Side-chain changes in a nanobody directed at a DUF1491 protein

The target was a DUF1491 domain-containing protein from Alphaproteobacteria. The site comprised a strand, the loop following it and nearby helices. Every structure and binding outcome reported here was computed rather than measured.

Target sequence: MLHELKTEIWVGALIARAQIAGASAYVVKKGDLDVGSVIVKTASLNCPAELLVPSRNMSGDVIFVRFEPNQRLDGSVERSREFAIDQYIQKRIAQDRDLWVVEIEDKHGRNFLIEPVE

Starting nanobody: QVQLQESGGGLVQAGGSLRLSCAASGNIFKDYAMGWYRQAPGKEREFVAAIDVGGRTNYADSVKGRFTISRDNAKNTVYLQMNSLKPEDTAVYYCASALGIYWGQGTQVTVSS

Numbering is sequential along each chain, not by an antibody scheme, and residues belong to the binder unless marked as the target's. At the outset, CDR1 and CDR2 lay along target Tyr26 to Lys30, while CDR3 reached the helix bearing target Gln90. Each mutant was built from and compared with the reference, meaning the best design so far.

1. The Leu99→Gly, Ile101→Val mutant was predicted to be a far weaker binder than the reference. In CDR3, Leu99 had rested against target Val28, Asp86 and Ile89, with a backbone hydrogen bond to target Gln90, which Ile101 also touched. The mutant could not be placed reliably, possibly because shortening both side chains removed too much contact surface.

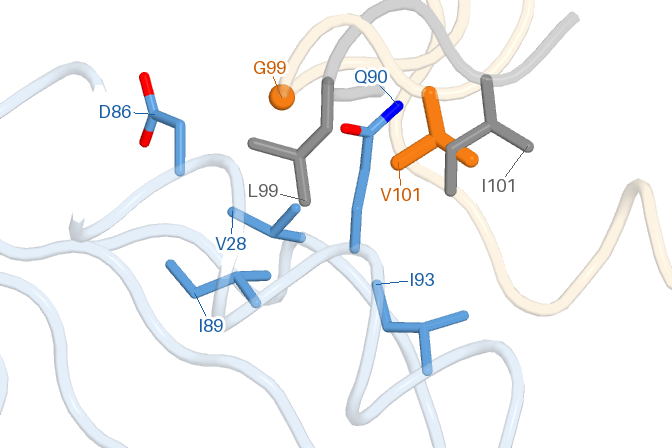
Leu99→Gly and Ile101→Val near target Val28, Ile89 and Gln90, with old side chains gray, new ones orange and target residues blue. These views use one predicted model apiece and draw its polar contacts as dashes; the text goes by what most predictions agree on, which may be fewer bonds.

2. Carrying Tyr32→Val and Leu99→Val, the nanobody was expected to bind more weakly. The Tyr32 ring in CDR1 had lain against target Lys29 and Ile93. Both replacements were smaller, but the mutant's position on the target was uncertain and their effects could not be separated.

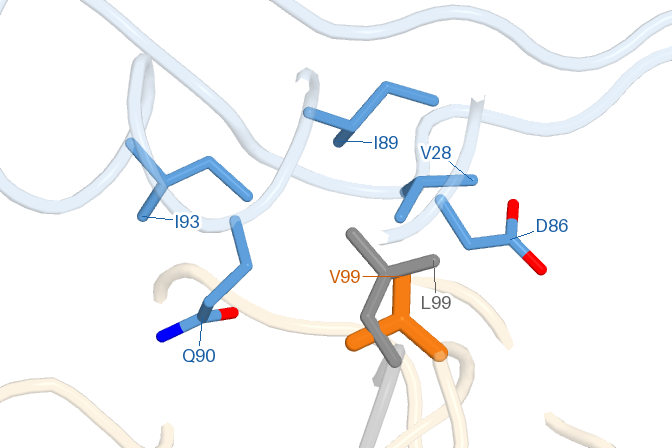
Leu99→Val near target Val28, Ile89 and Gln90.

3. In the modelled complex, the Asp31→Asn, Asp52→Ser mutant bound far less favorably. Asp31 in CDR1 had formed a salt bridge with target Lys30, and Asp52 in CDR2 had hydrogen-bonded to the backbone of target Val27. Both carboxylates were removed, and no dependable binding geometry emerged.

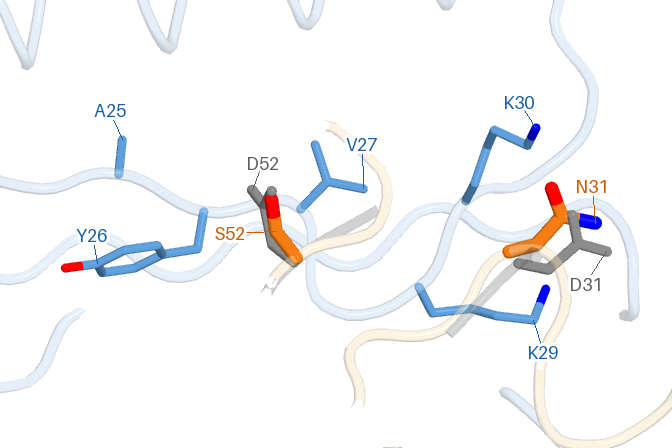
Asp31→Asn and Asp52→Ser, overlaid on the reference pose, near target Val27, Lys29 and Lys30.

4. The computed effect of Asp52→Val with Ala98→Leu was strongly unfavorable. Ala98 in CDR3 had only grazed target Val28. Valine cannot reproduce the side-chain hydrogen bond of Asp52, a plausible cause, although the mutant had no reliable placement to support this.

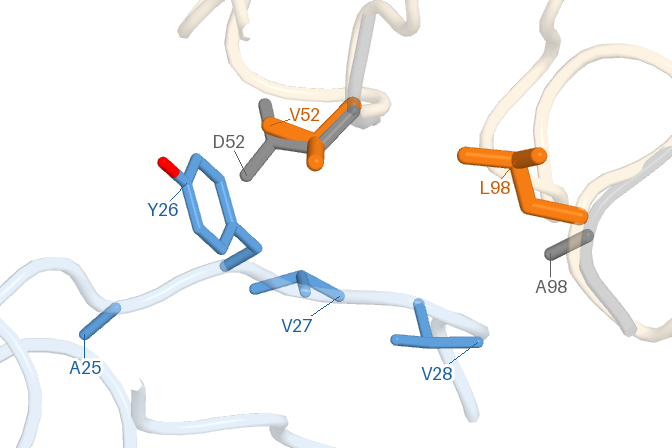
Asp52→Val and Ala98→Leu, overlaid on the reference pose, near target Tyr26, Val27 and Val28.

5. Asp31→Glu with Asp52→Trp lowered predicted affinity sharply. Glutamate preserved the charge facing target Lys30, whereas tryptophan put a bulky ring where a small acid had met the target backbone. The latter seemed the likelier problem, but the mutant's contacts were unresolved.

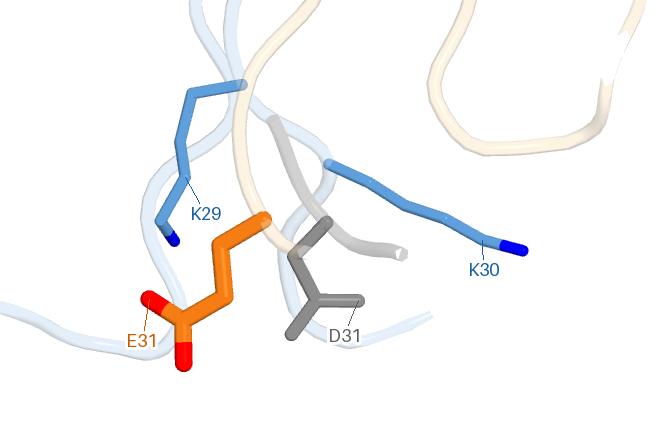
Asp31→Glu near target Lys29 and Lys30.

6. Asp31→Gln with Thr57→Ile produced much looser predicted binding. Glutamine removed the charge beside target Lys30, and isoleucine replaced a CDR2 residue that had only brushed target Tyr26. With no trustworthy pose, the cause remained unclear.

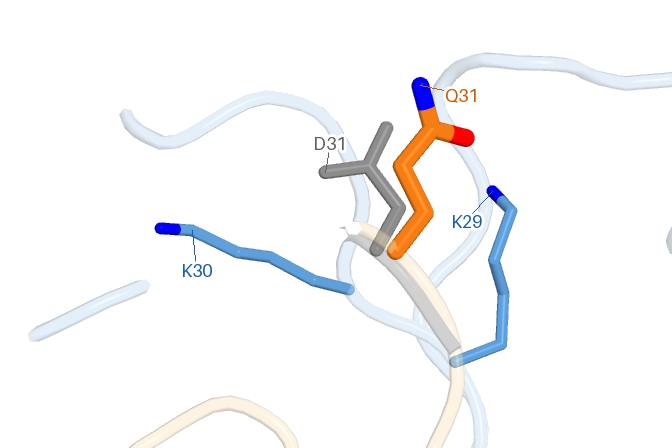
Asp31→Gln near target Lys29 and Lys30.

7. Against the reference, the Asn58→Arg mutant was predicted to be the stronger binder. Arginine kept this CDR2 position's contact with target Tyr26 and added salt bridges to target Glu103 and Glu105. Its length and positive charge probably let it reach an acidic patch that asparagine had left unused. This mutant became the reference.

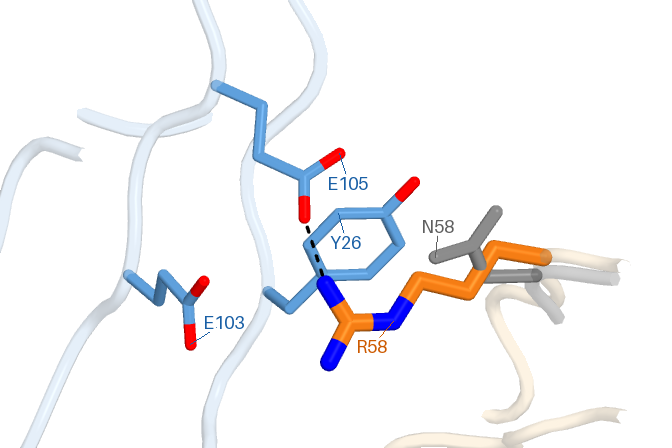
Asn58→Arg near target Tyr26, Glu103 and Glu105.

8. With Asp31→Ser and Arg58→Ser, the nanobody was expected to bind far more weakly. Ser31 kept the backbone hydrogen bond to target Lys30 but lost the salt bridge, and Ser58 gave up target Tyr26 and the salt bridges to the glutamates. Val53 also lost its hold on target Val27. Losing the arginine probably contributed, given the preceding result.

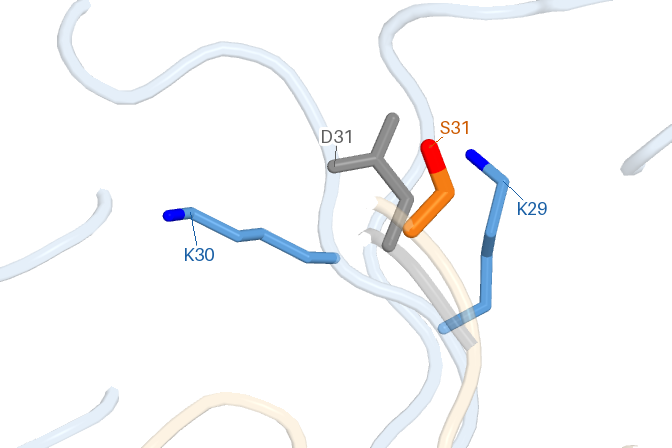
Asp31→Ser near target Lys29 and Lys30.

9. In the models, the Asp52→Asn mutant bound far less favorably. Asp52 had contacted target Tyr26 and the backbone of target Val27, and its amide counterpart gave no credible pose. Because the two are nearly the same size, this single change suggested that the carboxylate itself mattered, perhaps as a stronger hydrogen-bond acceptor.

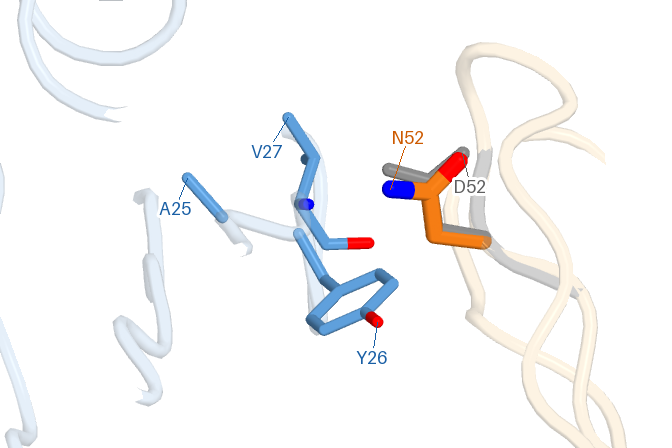
Asp52→Asn, overlaid on the reference pose, near target Ala25, Tyr26 and Val27.

10. Asp31→Tyr with Arg56→Trp had a strongly unfavorable predicted effect. Tyr31 lost the salt bridge to target Lys30. In CDR2, Arg56 had lain against target Ile15 and Tyr26, whereas tryptophan met target Gln19 instead. Ala33 and Arg58 made new contacts with target Tyr26, but Val53 lost target Val27, suggesting that the loop had shifted.

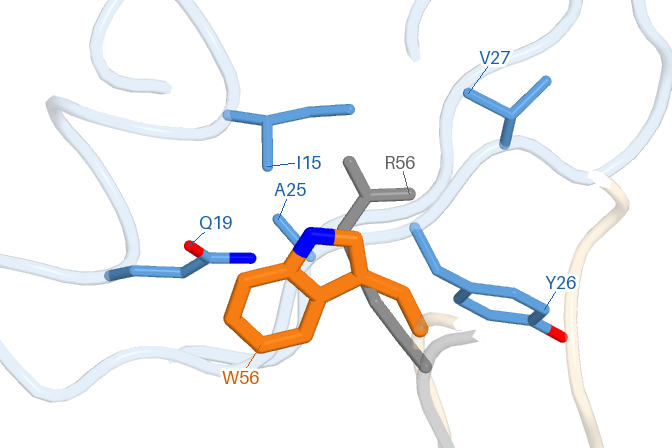
Arg56→Trp near target Ile15, Gln19 and Tyr26.

11. Lys30→Ser with Leu99→Thr raised predicted affinity. Thr99 retained the backbone hydrogen bond to target Gln90 and traded target Val28 and Ile89 for target Ile93. Position 30 in CDR1 only skimmed target Lys30 before and after, though serine may have relieved repulsion between the lysines. Neither change was tested alone, and both were carried into the new reference.

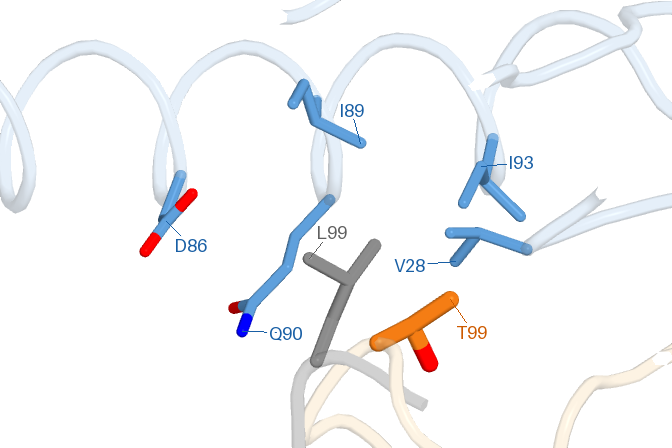
Leu99→Thr near target Val28, Ile89, Gln90 and Ile93.

12. Val53→Ile produced looser computed binding than the reference. Isoleucine in this CDR2 position still touched target Val27 and Lys30, but the backbone hydrogen bond to target Val27 disappeared, while Arg58 gained contact with target Glu105. The extra carbon may have eased the loop away from the strand.

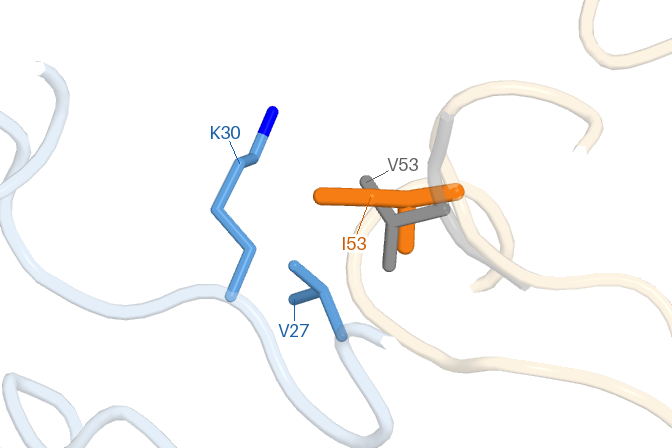
Val53→Ile near target Val27 and Lys30.

13. The Val53→Ile, Ile101→Asp mutant was predicted to be the weaker binder. Ile53 again lacked the backbone hydrogen bond. Ile101 had rested on target Gln90 and Ile93, whereas the shorter, charged aspartate scarcely reached target Gln90. Since Val53→Ile alone was predicted to be unfavorable, the cost of Asp101 was uncertain.

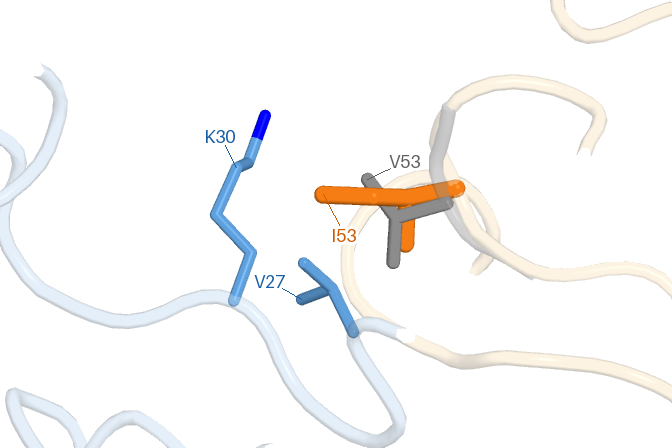
Val53→Ile near target Val27 and Lys30.

14. Carrying Met34→Leu and Ala98→Leu, the nanobody was expected to bind more strongly. Position 34 in CDR1 had no persistent target contact with either residue, and Leu98, like alanine, only grazed target Val28. Ser30 gained a backbone hydrogen bond to target Lys30, while the Asp31 salt bridge and the Val53 backbone hydrogen bond were lost. These contacts did not explain the gain, which may have reflected packing within the nanobody. Both changes entered the reference.

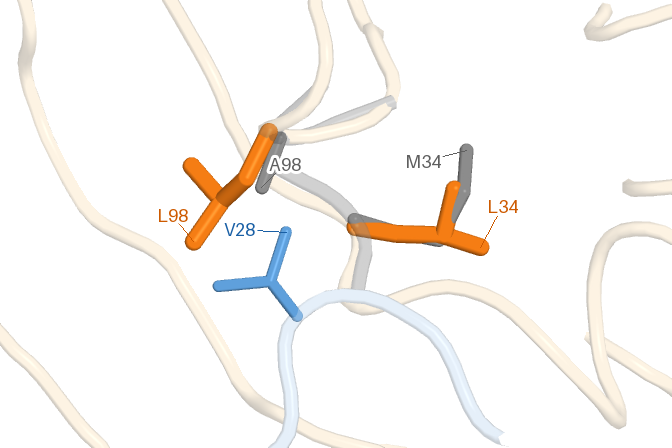
Ala98→Leu and Met34→Leu, shown with target Val28.

15. In the modelled complex, the Tyr32→Ser, Arg56→Tyr mutant bound far less favorably. The changes removed the ring lying against target Lys29 and the long, flexible side chain spanning target Ile15 and Tyr26. Either could have been responsible, and the mutant's placement was unreliable.

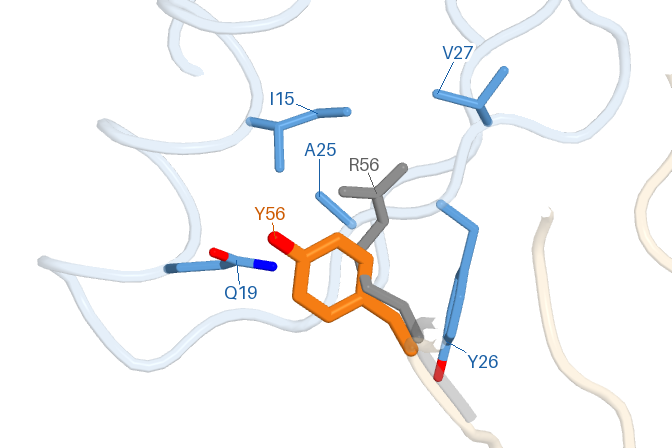
Arg56→Tyr near target Ile15, Gln19 and Tyr26.

16. The predicted effect of Asp31→Glu was about neutral, and the reference was retained. Glutamate kept the contact with target Lys29 and the backbone hydrogen bond to target Lys30. A new salt bridge to target Lys29 may have offset the loss of the Ser30 hydrogen bond. This tolerance pointed to Trp52 as the likelier liability in mutant 5.

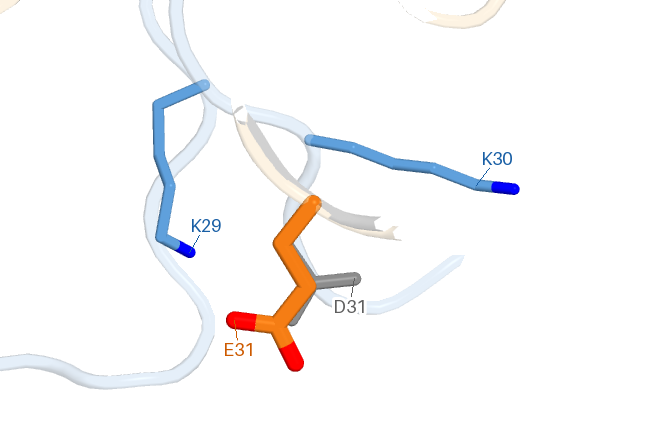
Asp31→Glu near target Lys29 and Lys30.

17. Asp31→Gly lowered predicted affinity. Its backbone hydrogen bond to target Lys30 survived, but contact with target Lys29 and the Ser30 hydrogen bond did not. An acidic side chain thus appeared useful beside these lysines even without a salt bridge.

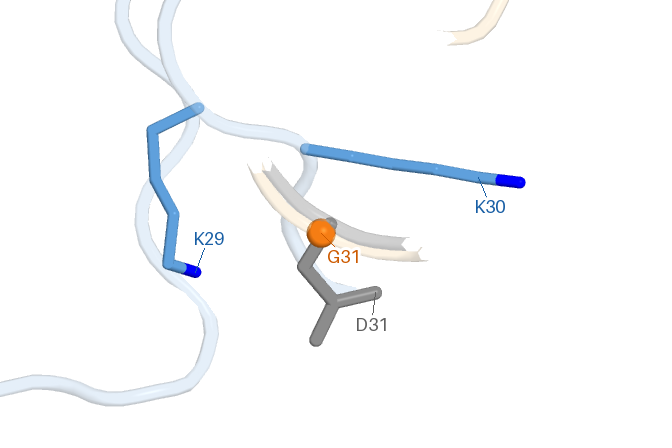
Asp31→Gly near target Lys29 and Lys30.

18. Asp31→Leu with Leu98→Pro produced looser predicted binding. Leu31 kept its backbone hydrogen bond but lost target Lys29, and the Ser30 hydrogen bond again disappeared. Pro98 and Ala33 gained contact with target Tyr26, which apparently did not compensate.

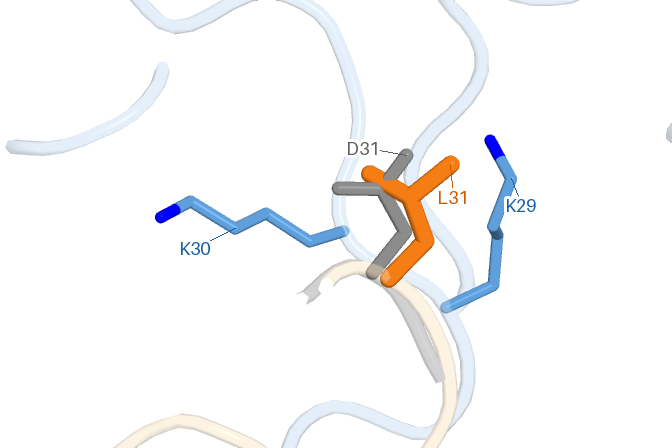
Asp31→Leu near target Lys29 and Lys30.

The best design was mutant 14, which combined Lys30→Ser, Met34→Leu, Asn58→Arg, Ala98→Leu and Leu99→Thr. It was predicted to bind far better than the starting nanobody, with a confidently modelled interface.

Final nanobody: QVQLQESGGGLVQAGGSLRLSCAASGNIFSDYALGWYRQAPGKEREFVAAIDVGGRTRYADSVKGRFTISRDNAKNTVYLQMNSLKPEDTAVYYCASLTGIYWGQGTQVTVSS

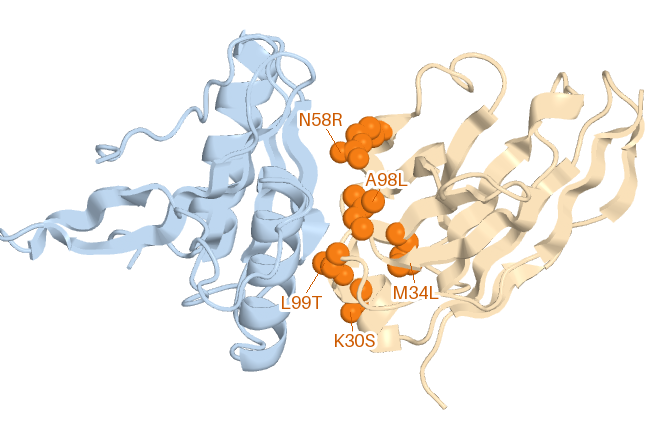
The whole final complex, with the target pale blue, the binder pale orange and side chains that differ from the start as orange spheres.

Overall, the predictions favored a binder that followed the target strand and loop closely, with backbone hydrogen bonds from Asp31 to target Lys30 and from Ala33 to target Val28. Single changes supported an acid at position 31 beside the target lysines, aspartate at 52 against the backbone of target Val27, valine over isoleucine at 53, and arginine at 58 reaching target Tyr26 and Glu103.

Paired changes gave less direct support for Tyr32 against target Lys29, Arg56 across target Ile15 and Tyr26, and Thr99 and Ile101 against target Gln90 and Ile93. Ser30, Leu34 and Leu98 also came from favorable pairs, with their individual contributions unknown. The predictions argued against replacing Asp52, removing the charge at 31, enlarging Val53 and, more tentatively, shrinking Tyr32 or placing an aromatic ring at 56.